# Fitting an antibody to a helical patch on a plant helicase

How does an antibody cover exposed hydrophobic side chains while satisfying the amides and carboxylates that lie among them? That was the problem posed by a largely helical site on an asterid ATP-dependent DNA helicase, whose sequence here may be a single domain. All structures and binding effects described below were computed, not measured.

Target: MVVFGLPVPSNKIDGVLENRLLLEEMSYDREALKRQHQNLLPQLNIEQLSVYNAVTDSIENRKQILMFVYGHGGTGKTFLWTTIISDLRSEGKIVLAVAASGIASLFLPSGTTAHSRFKIPIDLTEKKSCDIKKRTFLADLLHRTSLIVWDEAPMSDRRCFEFLDRSLRDVLDCDDQLFGGIYVLLGGDFRKTLLLNSTEFIPMAVLQNLFTM

Starting Fv: VH: DVQLQESGPSLVKPSQTLSLTCSVTGDSISRSVWSWIRKFPGNRLEYMGYVIREDITNYNPSLKSRISITRDTSKNQYYLDLNSVTTEDTATYYCANLVKDYWGQGTLVTVSA VL: DIVLTQSPATLSVTPGNSVSLSCRASQSVEDYLHWYQQKSHESPRLLIKAGDILMSGIPSRFSGSGSGTDFTLSINSVETEDFGMYFCQQTLTALVTFGGGTKLEIK

Predicted structure:
Amino acid sequence: MVVFGLPVPSNKIDGVLENRLLLEEMSYDREALKRQHQNLLPQLNIEQLSVYNAVTDSIENRKQILMFVYGHGGTGKTFLWTTIISDLRSEGKIVLAVAASGIASLFLPSGTTAHSRFKIPIDLTEKKSCDIKKRTFLADLLHRTSLIVWDEAPMSDRRCFEFLDRSLRDVLDCDDQLFGGIYVLLGGDFRKTLLLNSTEFIPMAVLQNLFTM
Amino acid sequence: DVQLQESGPSLVKPSQTLSLTCSVTGDSISRSVWSWIRKFPGNRLEYMGYVIREDITNYNPSLKSRISITRDTSKNQYYLDLNSVTTEDTATYYCANLVKDYWGQGTLVTVSA
Amino acid sequence: DIVLTQSPATLSVTPGNSVSLSCRASQSVEDYLHWYQQKSHESPRLLIKAGDILMSGIPSRFSGSGSGTDFTLSINSVETEDFGMYFCQQTLTALVTFGGGTKLEIK
Repeated sequence: MVVFGLPVPSNKIDGVLENRLLLEEMSYDREALKRQHQNLLPQLNIEQLSVYNAVTDSIENRKQILMFVYGHGGTGKTFLWTTIISDLRSEGKIVLAVAASGIASLFLPSGTTAHSRFKIPIDLTEKKSCDIKKRTFLADLLHRTSLIVWDEAPMSDRRCFEFLDRSLRDVLDCDDQLFGGIYVLLGGDFRKTLLLNSTEFIPMAVLQNLFTM
Repeated sequence: DVQLQESGPSLVKPSQTLSLTCSVTGDSISRSVWSWIRKFPGNRLEYMGYVIREDITNYNPSLKSRISITRDTSKNQYYLDLNSVTTEDTATYYCANLVKDYWGQGTLVTVSA
Repeated sequence: DIVLTQSPATLSVTPGNSVSLSCRASQSVEDYLHWYQQKSHESPRLLIKAGDILMSGIPSRFSGSGSGTDFTLSINSVETEDFGMYFCQQTLTALVTFGGGTKLEIK
């Protein structure tokens, strides 16, 4: 992409070119993303706009690390995600968009499964953390990540979130912050799971920061 | 507790600009979505528009050429300006946050010569 | 614009009886339909969110049902404090619209 075509300080160019995960995340057409964001934002409904404003405020003011979005399925969660992600990526921020399933990830801008992105073990009973090692391309990507968007969160085992939190605290050397200080936005349609409050899927310690504003 | 309070003139002459202020206490207007809604005689409610950040507004298309919604976060206030009013703009005007179910008491504005 | 048609316009009921209020949308609003109560000299108050979610602090005699285009607000055993205006509202689209309202009054 554009990075290796620029006459810039060589040490920054060399680092980006060696880490293909970073190169992918830095290769977006920012002007196209800005136009996409400007087109989508006025189309959000009131509830989506409230979430959008809360997310952007929290990231700008470093107020919350974990945010949870309830939503009735099929009504524009993808639309909301795309509006948020295009905004942040147009500013050069790294946003990792994941979902519980491969099919759901196809509806996210440059999305992947959470298991693939974060090396979450398939057998949650045999391991206590994600397979994320320090000094890897993935660890470097995570050091530079501003936001993780995790769609269909209610479809994931609670231990997946606990493993990621533990792993990020370790890899990022930040034991005193949820997810090692990375902002996490969870989404899902909890109405179809009957009487489930979204707070019941996530440990109370993880959720306490969501509601302290 | 959160309170929203509308203030402004109760009588405006046709062709003038209707200007209202919503003062918010107990919550910050820098978060969420802040709206104006009016209720006409006969109980018809009309959503007028919202403001979130200074450069992000959205207005009911029927009002788009006449309406402006702005805010001042240092005063925790947001505003409605409706230009070129007619007697058909006579209504009770509410400031509101529909997501959090915050409503002001409403202020009746009569447009008459 | 999504038009919400409420019926009846006025509903007279003796306290203790049950009533149903109707809201019909000109196109599907899925479950993005909400019910408000407005008593004389008060601000609107949200009763039911998303078709059937009863808001905290609202008596259990209120309930909502329906999806898509046809929605119903039910009040079991109406009490004297329930008289006033009831509005439905859709938030599916960026342009929020309201129904024309139903006046609930003592018979």

Numbering is sequential along each chain. Antibody residues carry HC or LC for the heavy or light chain, and unprefixed residues belong to the target.

In the starting model, HC V33 and HC Y50 lay against L49, HC I56 against L41, and HC V99 and LC V96 against I46. The light chain hydrogen-bonded to N45, E47 and H72, while HC R53 formed a salt bridge with E60. Each variant was built on, and compared with, the best design so far: the incumbent.

## 1. HC R31→D

Predicted affinity fell sharply with HC R31→D. The CDR-H1 arginine had only grazed D57, and with aspartate the antibody could not be placed reliably. Repulsion between carboxylates was a plausible cause.

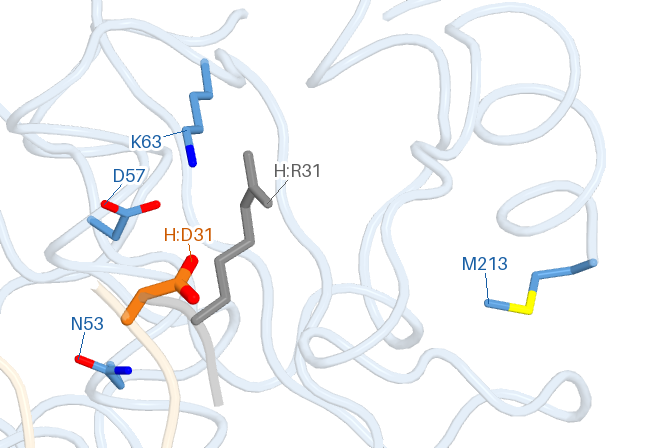
HC R31→D, with the old side chain gray, the new one orange, and target residues including N53 and D57 blue. Throughout, dashed lines are the polar contacts of just the one model drawn; some don't hold up in repeat predictions, and the text doesn't count them.

## 2. HC R31→T / LC K49→N

HC R31→T / LC K49→N was predicted to bind more loosely than the incumbent. It removed two positive charges from the fringes of D57 and E47, respectively, and gave no dependable complex. Either loss could have mattered.

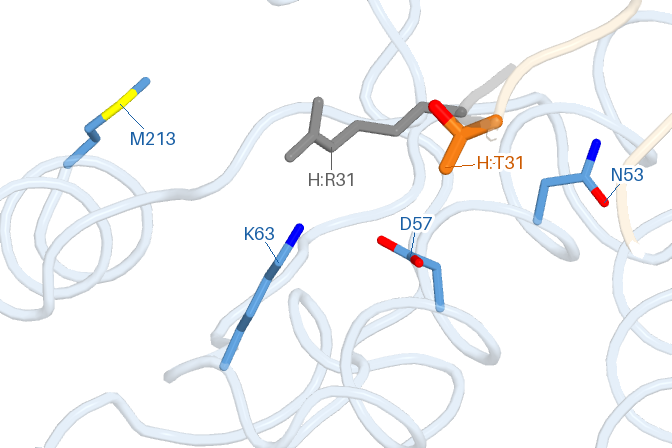
HC R31→T with target N53, D57 and K63.

## 3. HC R31→E

Relative to the incumbent, HC R31→E seemed to strongly disfavor the modelled complex. Arginine's marginal contact with D57 gave way to an uncertain binding geometry. Since the longer acid fared as poorly as aspartate, charge looked more important than reach.

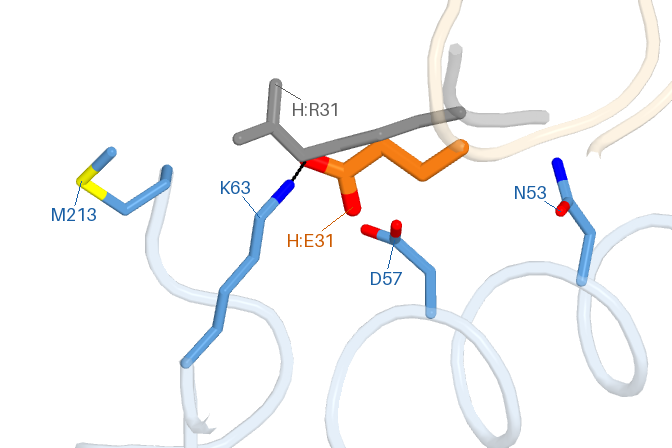
HC R31→E with target N53, D57 and K63.

## 4. LC E30→F / LC D31→Y

LC E30→F / LC D31→Y produced much weaker predicted binding. In CDR-L1, LC E30 had brushed H72 and LC D31 had hydrogen-bonded to it. The aromatic pair found no convincing placement, perhaps through added bulk or loss of that polar partnership.

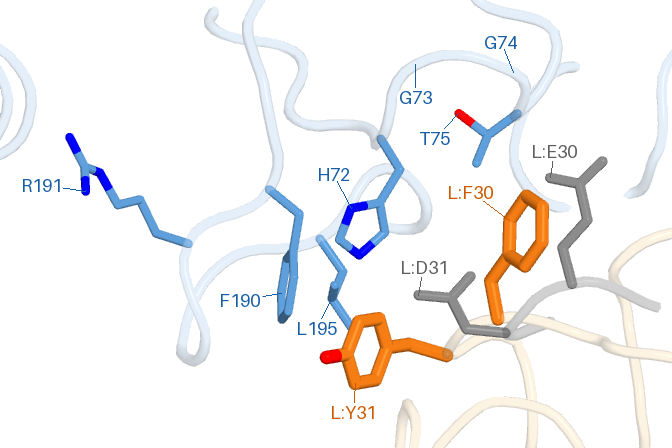
LC E30→F / LC D31→Y with target H72, F190 and R191.

## 5. HC I56→W

Computed affinity declined steeply with HC I56→W. The CDR-H2 isoleucine had rested against L41, whereas the tryptophan variant had no trustworthy arrangement. Although also hydrophobic, an indole may have been too large for the space.

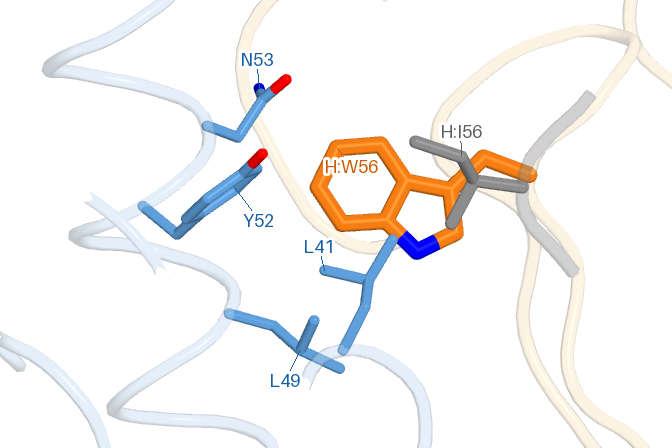
HC I56→W with target L41, L49 and Y52.

## 6. LC Y32→H

LC Y32→H was probably indistinguishable from the incumbent in predicted binding, and was not kept. Tyrosine had lain against E47, while histidine only skimmed N45 and E47. The fuller contact apparently contributed little.

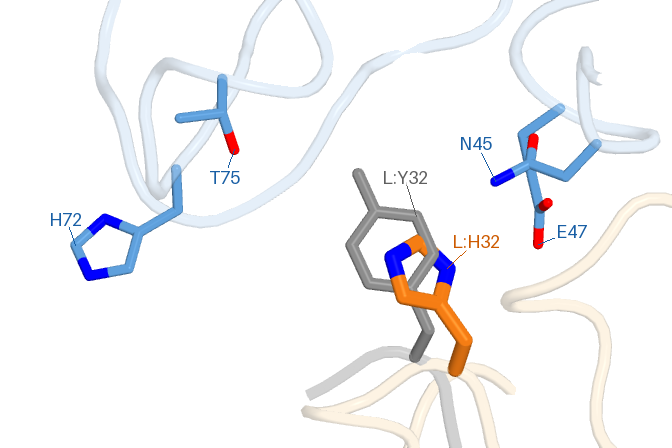
LC Y32→H with target N45, E47 and H72.

## 7. HC V99→F

HC V99→F appeared to make the computed complex far less favorable. The CDR-H3 valine had nestled against I46 and S50, at the heart of the site. No reliable geometry emerged for phenylalanine, suggesting insufficient room for a ring.

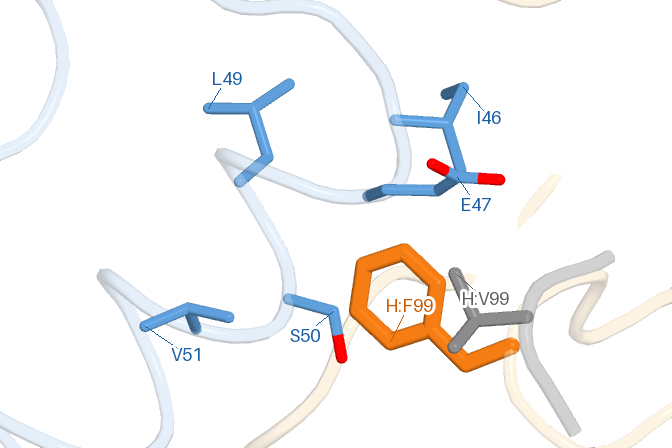
HC V99→F with target I46, E47 and S50.

## 8. LC K49→Y

LC K49→Y gave much weaker predicted binding. This framework lysine had made only glancing contact with E47, yet its replacement left the complex poorly defined. Both variants lacking it had lost ground, consistent with a useful positive charge near E47.

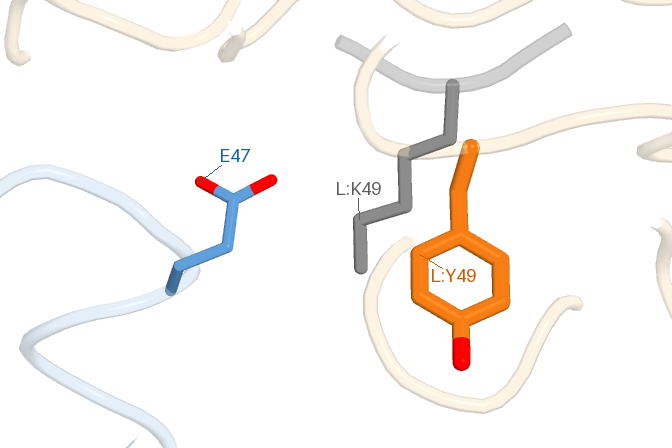
LC K49→Y with target E47.

## 9. LC I53→T

Expected affinity stayed about level with LC I53→T, so isoleucine remained. Neither residue at this CDR-L2 position engaged the target steadily. Elsewhere, HC Y50 gained a hydrogen bond to the P42 backbone and HC R53 gained salt bridges to D87 and E91, without evident benefit.

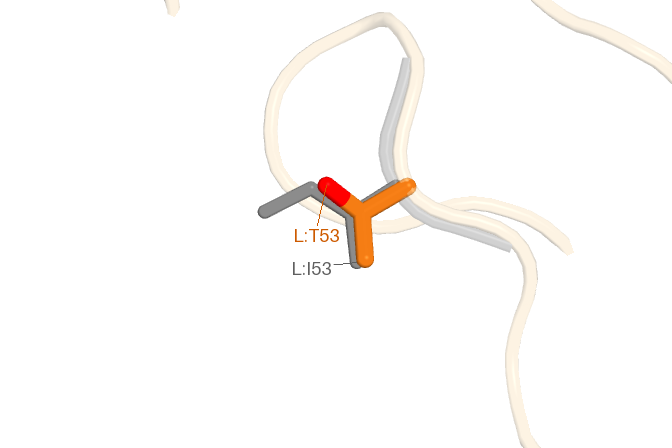
LC I53→T, with no target residue near enough to draw.

## 10. HC S32→T

HC S32→T was predicted to bind much like the incumbent and was not carried forward. Serine had made a backbone hydrogen bond to N53, which threonine merely brushed. That bond seemed dispensable.

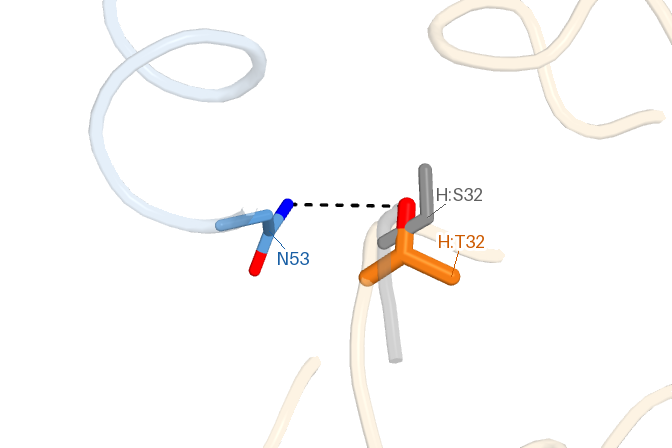
HC S32→T with target N53.

## 11. HC S30→D

Against the incumbent, HC S30→D seemed to disfavor association in the model. Serine had no persistent target contact and the variant could not be positioned with confidence, so contacts did not explain the decline. Longer-range repulsion from D57 was one possibility.

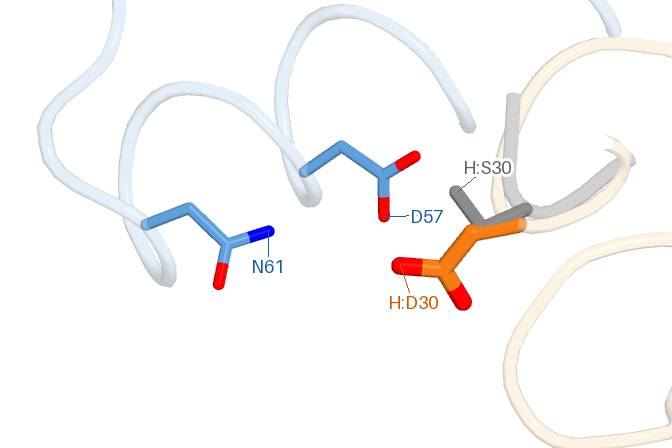
HC S30→D with target D57 and N61.

## 12. LC D52→Y

LC D52→Y left predicted binding essentially unaltered, and the incumbent stood. The CDR-L2 aspartate had just reached R191, while tyrosine made no lasting contact. This peripheral charge pairing was probably worth little.

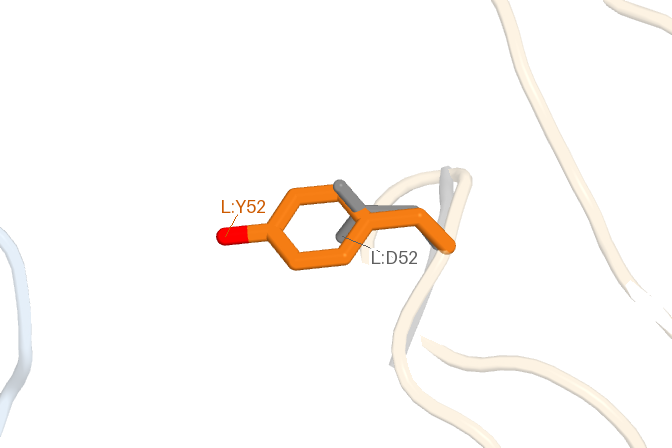
LC D52→Y, with no target residue within drawing range.

## 13. LC D31→Y / LC T91→V

Modelled affinity dropped far below the incumbent's with LC D31→Y / LC T91→V. LC D31 had hydrogen-bonded to H72, and LC T91, in CDR-L3, to E47 and through its backbone to N45. No credible complex emerged. Valine resembles threonine but lacks the hydroxyl, which may have left E47 short of a partner, though neither change was tested alone.

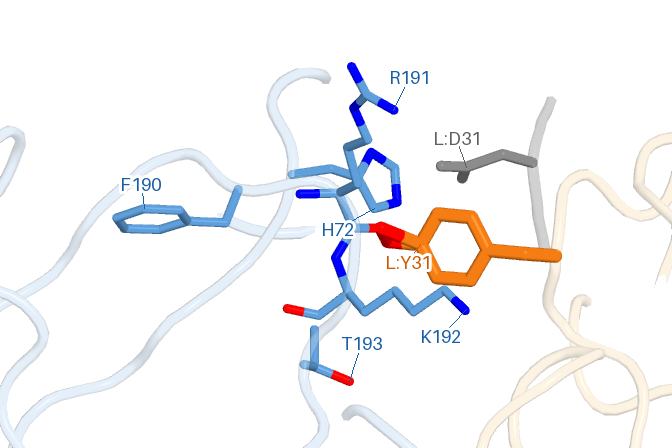
LC D31→Y with target H72, F190 and R191.

## 14. HC V99→W

HC V99→W was predicted to bind far more loosely. Valine's fit against I46 and S50 again gave way to an unresolved arrangement. A second aromatic with the same result strengthened the case for a size limit.

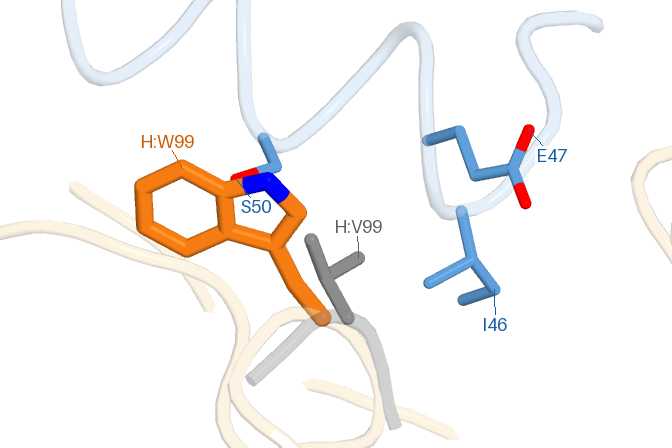
HC V99→W with target I46, E47 and S50.

## 15. HC R31→Y / LC L92→Y

HC R31→Y / LC L92→Y seemed to favor the computed complex, and this variant became the incumbent. Where arginine had grazed D57, HC Y31 lay against it and hydrogen-bonded to both D57 and N61. Tyrosine offers a broad surface and a hydroxyl without adding negative charge. LC Y92 simply retained leucine's backbone hydrogen bond to N45. The visible gains were thus on the heavy chain, but the two changes were never separated, so neither could take the credit.

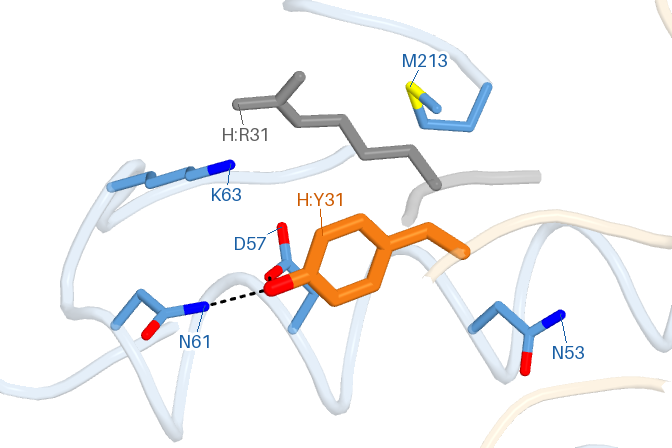
HC R31→Y with target N53, D57 and N61.

## 16. HC S32→D

Adding HC S32→D produced tighter predicted binding, and the change was kept. Serine's backbone hydrogen bond to N53 was replaced by light contacts with S50 and N53. HC R53 settled against T56, but HC Y31 lost its hydrogen bond to D57 and HC N58 its packing against P42. These contacts did not clearly explain the gain. An acid may have suited this position because it faced neutral hydrogen-bond donors.

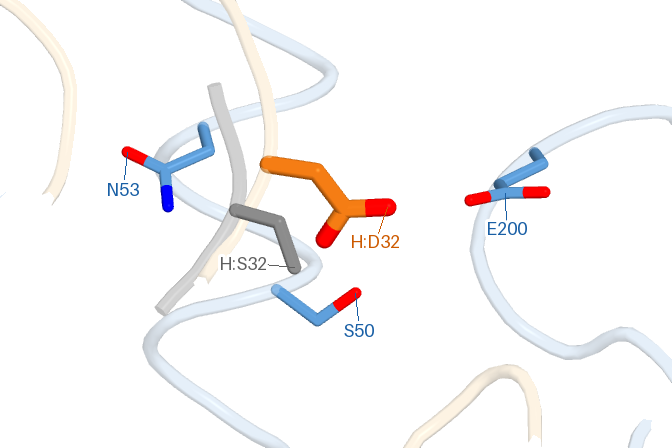
HC S32→D with target S50, N53 and E200.

## 17. HC R53→K

Predicted affinity improved with HC R53→K, giving a new incumbent. The CDR-H2 arginine had leaned on T56 and paired with E60. Lysine preserved the salt bridge, hydrogen-bonded to T56 and lay against Y52. Its flexible chain and compact charged tip may have fitted these neighbors better than a broad guanidinium.

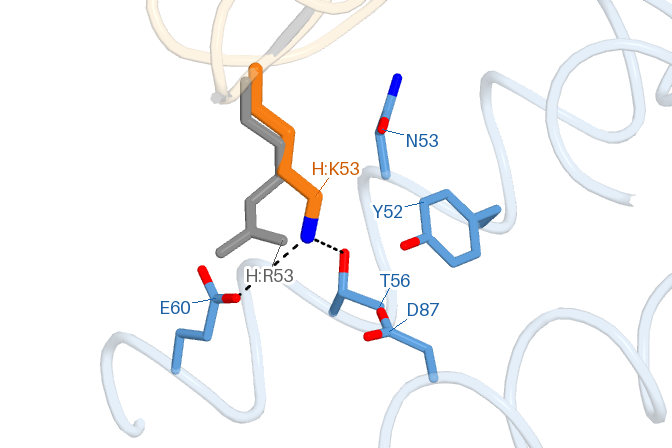
HC R53→K with target Y52, T56 and E60.

## The resulting design and the target's preferences

The best design combined HC R31→Y / HC S32→D / HC R53→K / LC L92→Y. It was predicted to bind far better than the starting antibody, with moderate confidence in the interface.

Final Fv: VH: DVQLQESGPSLVKPSQTLSLTCSVTGDSISYDVWSWIRKFPGNRLEYMGYVIKEDITNYNPSLKSRISITRDTSKNQYYLDLNSVTTEDTATYYCANLVKDYWGQGTLVTVSA VL: DIVLTQSPATLSVTPGNSVSLSCRASQSVEDYLHWYQQKSHESPRLLIKAGDILMSGIPSRFSGSGSGTDFTLSINSVETEDFGMYFCQQTYTALVTFGGGTKLEIK

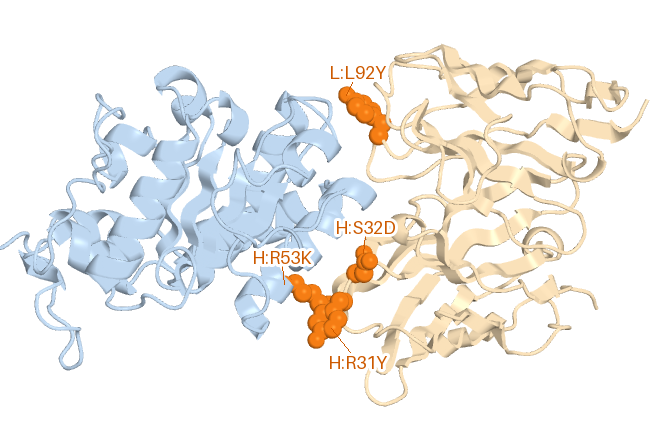
The final complex, with the target pale blue, the antibody pale orange, and side chains that differ from the start as orange spheres.

The predictions favored a closely fitted hydrophobic center: HC L98, HC V99 and LC V96 around I46, HC V33, HC Y50 and HC I52 over L49, and HC I56 against L41. At HC 56 and HC 99, branched aliphatic side chains were strongly preferred to the aromatics tried.

Around that center, they favored polar groups matched to their immediate neighbors. The final model placed tyrosine at HC 31 against D57, aspartate at HC 32 in a hydrogen bond with S50, and lysine at HC 53 between Y52, T56 and E60. It retained the hydrogen bonds from LC D31 to H72, LC T91 to E47 and the CDR-L3 backbone to N45, although their individual worth was not isolated.

The predictions argued against acids at HC 30 and HC 31, near D57, against replacing LC K49, and against the paired changes that put tyrosine at LC 31. LC 32, LC 52 and LC 53 each tolerated the one alternative tried, with no predicted gain.